Researcher: The target is an MSMEG_0570 family protein from Marinobacterium, possibly a single domain of it. Its sequence is: MPAINFNVRWPDGSEDSCYSPSTVVRDHFKTGDTMPLAEFVSKAEVALDSASQRVEQKFGYACSSSMDQLAVIKAKAARFEASEHPEIEITHIS

The starting antibody Fv, numbered sequentially along each chain, is: VH: QVQLQESGPGLVAPSQSLSITCTVSGFSLTSRAVNWVRQPPGKGLEWLGMIALDGDAYYNSALKSRLSISKDNSKSQVFLKMNSLHTDDTARYYCARPEHEGLAYWGQGTTLTVSS VL: DIVLTQSPASLSASVGETVTITCRASGNIYKLLAWYQQKQGKSPQLLVYSASNLADGVPSRFSGSGSGTQYSLKINSLQPEDFGSYYCQHMKTPPFTFGGGTKLEIK

Co-folded model of the target and the binder:
């Protein structure tokens, strides 16, 4: 079961490489996508929860790194809650 | 109570095949993967492979051509087979089960000696 | 495959000392690292999973830490029962390889 990364550009121009334990993330994002911050956080939660469920269906335990990645995303997103029209770009999916 | 127990032949000649059975209780093989790990005398732990809930098996890259892992869910048994044995396959063989992202439950292991 | 390099390979320490064992991964394992203790003649026992979570029944003098490629197991106030061998293992993707081990001996 291949793990992948999805790279994002935040409203301040900073970039992160986000981990997913499953390729199911490709059902939710594609390279070049731009979206409002709230939409990104909502989609990331669904995608990373799905990825953790794929690990559990295969091996019998949830993926703690998927949940950690979601927590990191939520924490960084909170920095931009006062921004006007904050947007996220998906720059690469490996 | 979760338990795993390995059983095997003890002594095997070089070039022959190994078959070890892991019998599990306290959980279903449809709910947890089972891993195989060996330890040569005085040496470290070597991961051999695992069998997933759906029956897909994964193997140590160096040993893949000689290993086969299968299971019988209804008998609560996992099987490790290894062909073309060498004397350096002499080791204690364990089966183990995860609880979280770690192997929380181990059998006591069974010793295999490969000797002519 | 991910290769785990443990250091030191062996270590001597006295009861009451604090020791640290390290595990370096050849690639990012995203905190998917477990630590095991093995006493001579016994099966391994899980100490830590997911880099920093103590397994059930493990004394609080054990702690794990790290991220990325660098991980550590710390044992505060060593007790006589802590001497033995220690192994790290990654759980990122099969093959779930082990480190080479660290033997902790009483000084």

Where is the site?

Modeller: It centres on the end of a target helix, around Lys58 and Phe59, and continues through a loop containing Tyr61 to Ser64 and Ser65 in another helix. The N-terminus and the strand residues Asn5 and Tyr19 lie alongside. Every structure here, and every gain, loss or lack of change, is an estimate from computation, not a measurement.

Researcher: Take heavy-chain Leu53→Pro + light-chain Tyr30→Trp. The leucine lies against target Lys58, Phe59 and Gly60, with a backbone hydrogen bond to Lys58. The tyrosine touches target Tyr19 and hydrogen bonds to Asn5 and, through backbone, Ser65. What happens?

Modeller: Predicted affinity decreases sharply. The antibody cannot be placed reliably, so the new contacts are unknown. Proline restricts the backbone and tryptophan lacks tyrosine's hydroxyl, so either could disturb the hydrogen bonding.

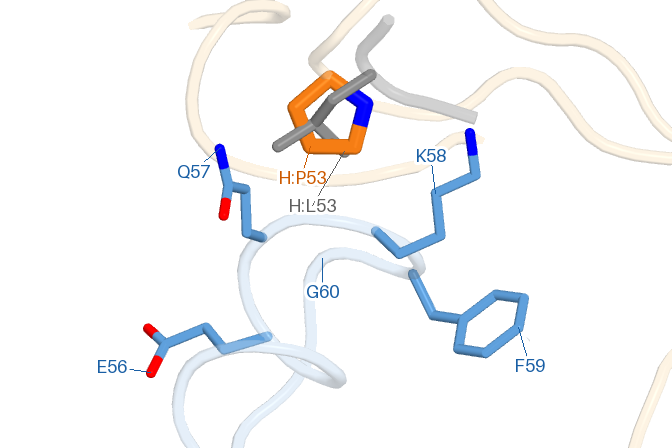
Heavy-chain Leu53→Pro beside target Lys58, Phe59 and Gly60, with the old side chain gray, the new one orange and target residues blue. The close-ups each come from a single predicted structure, whose polar contacts are dashed; the text follows the consensus of the predictions, so the two can differ.

Researcher: What about heavy-chain Tyr58→Thr? That CDR-H2 tyrosine rests against target Lys58.

Modeller: The modelled interaction gets weaker. Threonine makes no lasting contact, heavy-chain Asp56 stops packing against target Lys58, and light-chain Pro94 leaves target Phe59. Threonine is probably too short to replace a ring that also supports its neighbours.

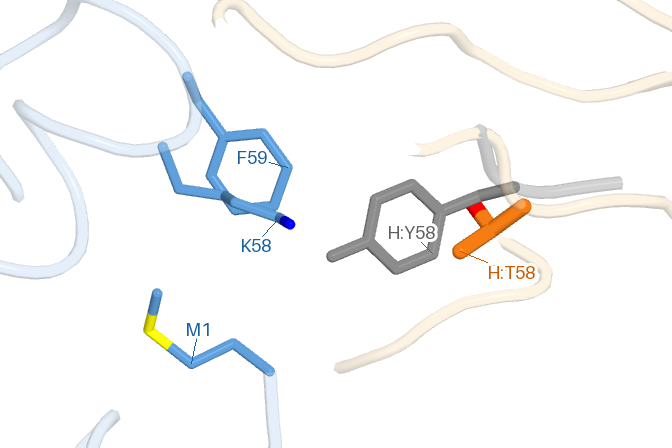
Heavy-chain Tyr58→Thr with target Met1, Lys58 and Phe59.

Researcher: Consider heavy-chain Leu53→Tyr + light-chain Leu32→Tyr. The first leucine covers target Lys58 through Gly60, and the second, in CDR-L1, touches target Ser65.

Modeller: The pair is predicted to be very harmful, and no dependable binding arrangement emerges. Larger aromatic rings may crowd the interface, though this round cannot show which substitution is responsible.

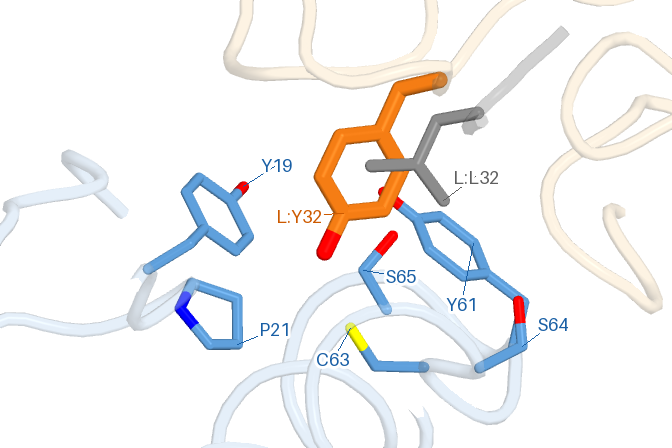
Light-chain Leu32→Tyr near target Tyr19, Tyr61, Ser64 and Ser65.

Researcher: How does heavy-chain Arg32→Val fare? This CDR-H1 arginine lies on target Gly60 and hydrogen bonds to its backbone.

Modeller: Predicted affinity increases, and this design becomes the parent sequence. Valine only grazes target Phe59 and Gly60, while heavy-chain Tyr58 gains contact with Phe59. The contacts do not fully explain the gain. Perhaps the arginine's hydrogen bond does not repay the cost of confining a long, charged side chain.

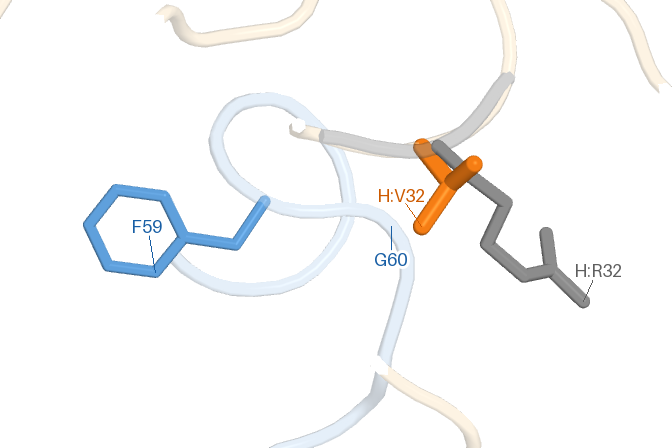
Heavy-chain Arg32→Val next to target Phe59 and Gly60.

Researcher: And heavy-chain Met50→Leu? The methionine, in CDR-H2, sits against target Phe59.

Modeller: It is predicted to be helpful and joins Val32 in the parent sequence. Leucine keeps the Phe59 contact, although heavy-chain Tyr58 loses its own. A branched, less flexible hydrophobic side chain may offer the target's ring a better-defined surface.

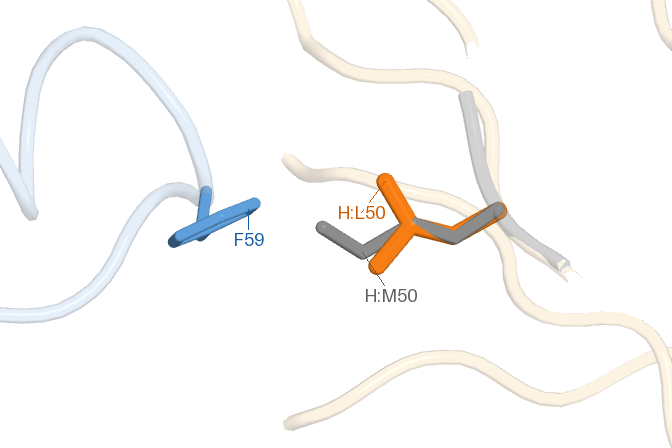
Heavy-chain Met50→Leu against target Phe59.

Researcher: Light-chain Phe96, in CDR-L3, also meets target Phe59. What does Phe96→Ile do?

Modeller: Here the modelled interaction gets weaker. Isoleucine has no consistent contact with the target, and heavy-chain Tyr58 returning to Phe59 does not make up for it. Being hydrophobic seems insufficient at this position, which likely needs the reach and flat face of an aromatic ring.

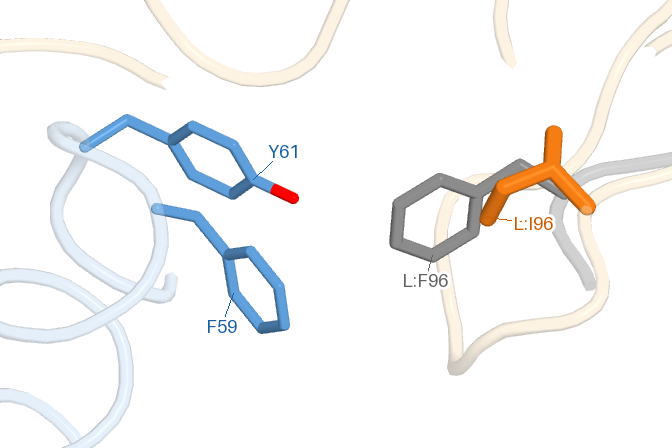
Light-chain Phe96→Ile with target Phe59 and Tyr61.

Researcher: Take heavy-chain Asp54→Glu + light-chain Leu32→Ala. The aspartate packs against target Lys58 and forms a salt bridge with it, and the leucine touches target Ser65.

Modeller: Together they are predicted to be harmful. Glutamate loses the salt bridge, and alanine merely brushes target Ser64. Light-chain Ser50 loses its hydrogen bond to Ser64, and light-chain Phe96 leaves target Phe59. Heavy-chain Ala52 and Tyr58 pick up Phe59, and the tyrosine bonds to the backbone of target Met1, but that is not enough. Both substitutions give up contacts, so either may contribute.

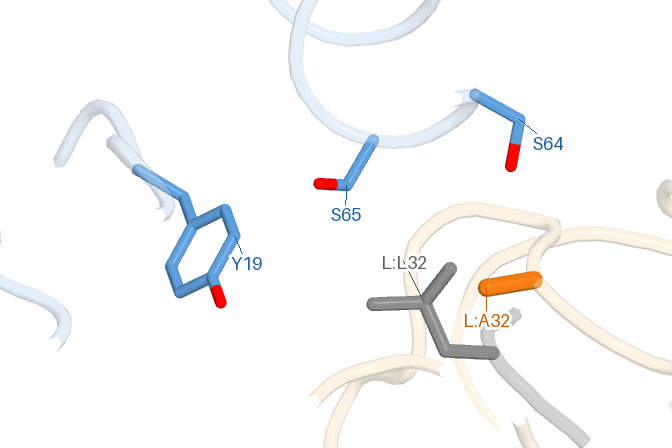
Light-chain Leu32→Ala near target Tyr19, Ser64 and Ser65.

Researcher: What of light-chain Tyr30→Arg? In the parent sequence, this CDR-L1 tyrosine lies on target Tyr19 and hydrogen bonds to target Asn5.

Modeller: Predicted affinity decreases. Arginine still reaches Tyr19, as light-chain Lys92 now does, but it hydrogen bonds to target Gln69 instead of Asn5. The trade looks unequal, perhaps because tyrosine's rigid ring both packs well and holds its hydroxyl in place.

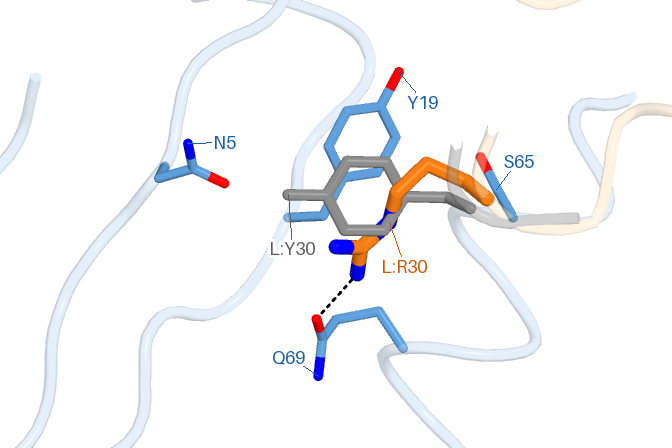
Light-chain Tyr30→Arg among target Asn5, Tyr19, Ser65 and Gln69.

Researcher: Heavy-chain Glu101, in CDR-H3, lies along target Tyr61, Cys63 and Ser64, hydrogen bonding to both the backbone and side chain of Ser64. What follows from Glu101→Gly?

Modeller: The modelled interaction gets much weaker. Glycine scarcely reaches Tyr61, the Ser64 bonds disappear, and light-chain Phe96 loses target Phe59. The carboxylate probably serves as an anchor, since acidic groups suit the exposed backbone amides near the start of a helix. Glycine may also loosen the loop.

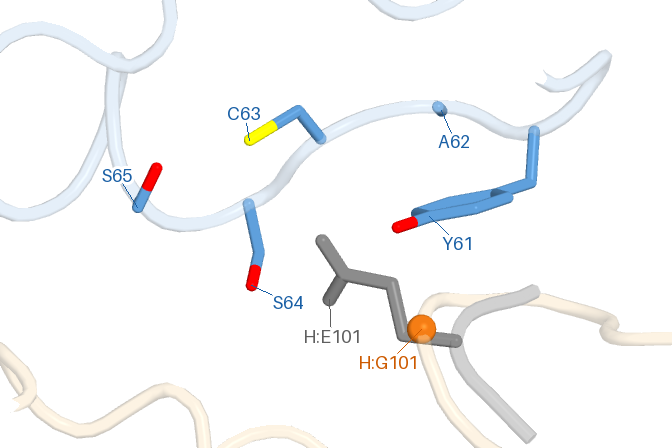
Heavy-chain Glu101→Gly beside target Tyr61, Cys63 and Ser64.

Researcher: How about heavy-chain Asp54→Glu + light-chain Pro94→Ser? The aspartate pairs with target Lys58, and the CDR-L3 proline rests on target Phe59.

Modeller: This round brings a large decrease in predicted affinity. Glutamate hardly meets Lys58, and serine has no stable contact. Light-chain Met91 and Phe96 lose target Tyr61 and Phe59 respectively, although heavy-chain Ala52 gains Phe59 and light-chain Leu32 gains target Tyr19. Glutamate misses the salt bridge in both rounds containing it, which suggests length matters as well as charge. Losing proline may also unsettle CDR-L3, but neither substitution appears alone.

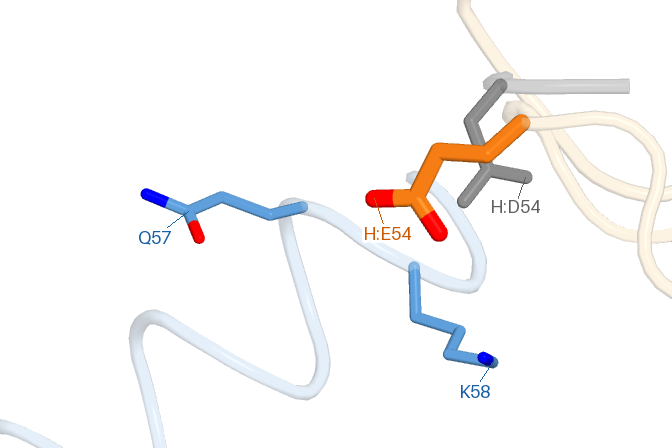
Heavy-chain Asp54→Glu with target Gln57 and Lys58.

Researcher: Consider heavy-chain Leu53→Ile + light-chain Thr93→Asp. The leucine now spans target Gln57 through Gly60, with its backbone bond to Lys58. The threonine, in CDR-L3, only skims target Met1 and Ala3.

Modeller: The modelled interaction gets stronger, and both enter the parent sequence. Isoleucine keeps the backbone bond and the packing on Lys58 and Phe59, giving up Gln57 and Gly60. Aspartate settles against target Pro2 and Ala3 and hydrogen bonds to the Ala3 backbone. That new hold on the N-terminus is a plausible cause, but the credit belongs to the pair.

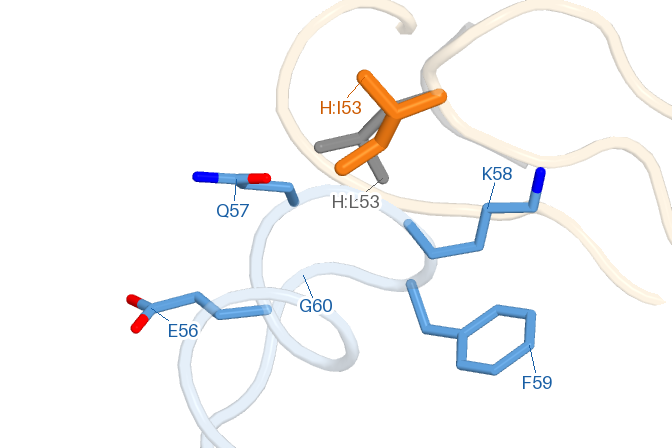
Heavy-chain Leu53→Ile along target Gln57, Lys58, Phe59 and Gly60.

Researcher: What does light-chain Phe96→Trp do? The phenylalanine is still against target Phe59.

Modeller: It is predicted to be harmless but brings no clear gain, so the parent sequence keeps phenylalanine. Tryptophan touches both target Phe59 and Tyr61, and heavy-chain Ala52 and Tyr58 also reach Phe59. Set beside isoleucine, this suggests that an aromatic ring is what counts, and that extra contacts need not add strength.

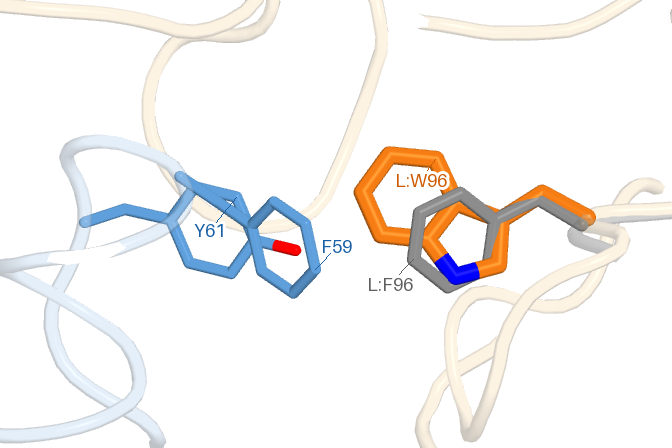
Light-chain Phe96→Trp with target Phe59 and Tyr61.

Researcher: And heavy-chain Asp56→Tyr? This CDR-H2 aspartate also packs against target Lys58 and forms a salt bridge with it.

Modeller: Predicted affinity stays about level, and the parent sequence is unchanged. The new tyrosine makes only glancing contact with Lys58. Heavy-chain Tyr58 loses the hydrogen bond it has by now formed with that lysine, but gains target Phe59. This salt bridge appears dispensable, possibly because heavy-chain Asp54 still balances the charge.

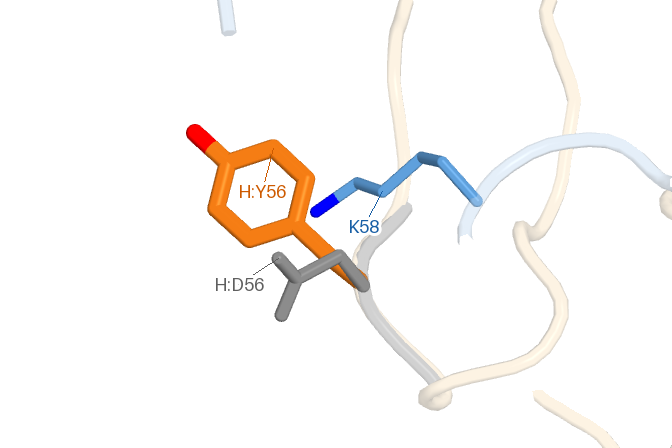
Heavy-chain Asp56→Tyr beside target Lys58.

Researcher: Heavy-chain Ala33, in CDR-H1, touches target Phe59, and their backbones share a hydrogen bond. How does Ala33→Leu fare?

Modeller: The substitution is predicted to be harmful. Leucine keeps both interactions and heavy-chain Ala52 gains Phe59, but heavy-chain Leu50 and light-chain Phe96 lose that ring. Heavy-chain Tyr58 also loses its hydrogen bond to target Lys58. The added bulk probably pushes Phe59 away from its other partners.

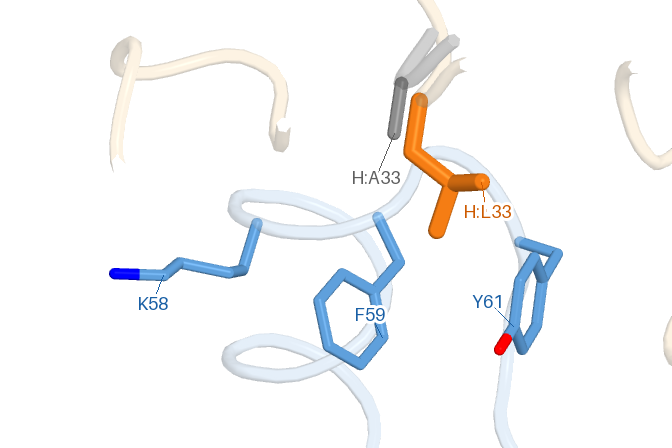
Heavy-chain Ala33→Leu near target Lys58, Phe59 and Tyr61.

Researcher: What about heavy-chain Tyr58→Arg? The tyrosine lies against target Lys58 and hydrogen bonds to it.

Modeller: The modelled interaction gets weaker. Arginine puts a positive charge close to the lysine, where repulsion is likely. Since uncharged threonine also lowers predicted affinity, losing the tyrosine's packing probably matters too.

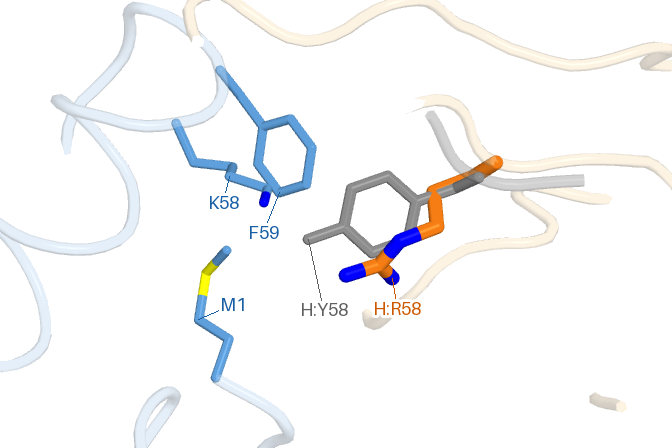
Heavy-chain Tyr58→Arg with target Met1, Lys58 and Phe59.

Researcher: Which design is best overall?

Modeller: The one with heavy-chain Arg32→Val + Met50→Leu + Leu53→Ile and light-chain Thr93→Asp. Its predicted affinity is far above that of the start, and its interface is modelled with confidence. The sequence is: VH: QVQLQESGPGLVAPSQSLSITCTVSGFSLTSVAVNWVRQPPGKGLEWLGLIAIDGDAYYNSALKSRLSISKDNSKSQVFLKMNSLHTDDTARYYCARPEHEGLAYWGQGTTLTVSS VL: DIVLTQSPASLSASVGETVTITCRASGNIYKLLAWYQQKQGKSPQLLVYSASNLADGVPSRFSGSGSGTQYSLKINSLQPEDFGSYYCQHMKDPPFTFGGGTKLEIK

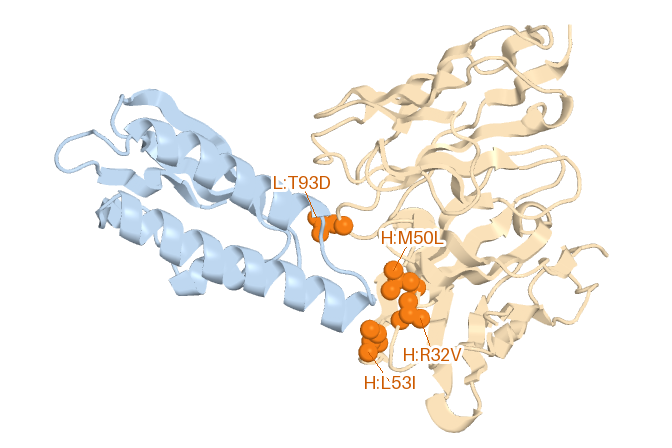
The whole final complex, with the target pale blue, the antibody pale orange and the side chains that differ from the start as orange spheres.

Researcher: So what does this target want from a binder?

Modeller: The predictions favor a snug hydrophobic pocket for target Phe59, with a small residue at heavy-chain 33, leucine at heavy-chain 50, an aromatic ring at light-chain 96 and probably proline at light-chain 94. For target Lys58, they favor tyrosine at heavy-chain 58 and apparently aspartate at heavy-chain 54, while heavy-chain 56 is more tolerant.

They also favor heavy-chain Glu101 anchoring target Ser64, light-chain Tyr30 bridging target Asn5 and Tyr19, and valine over arginine at heavy-chain 32. On evidence from paired substitutions only, they favor leucine at light-chain 32, an aliphatic residue with its backbone bond intact at heavy-chain 53, and light-chain Asp93 at the target's N-terminus. They argue against extra bulk at heavy-chain 33, positive charge beside target Lys58, and shortening the side chains that reach target Lys58, Phe59 or Ser64.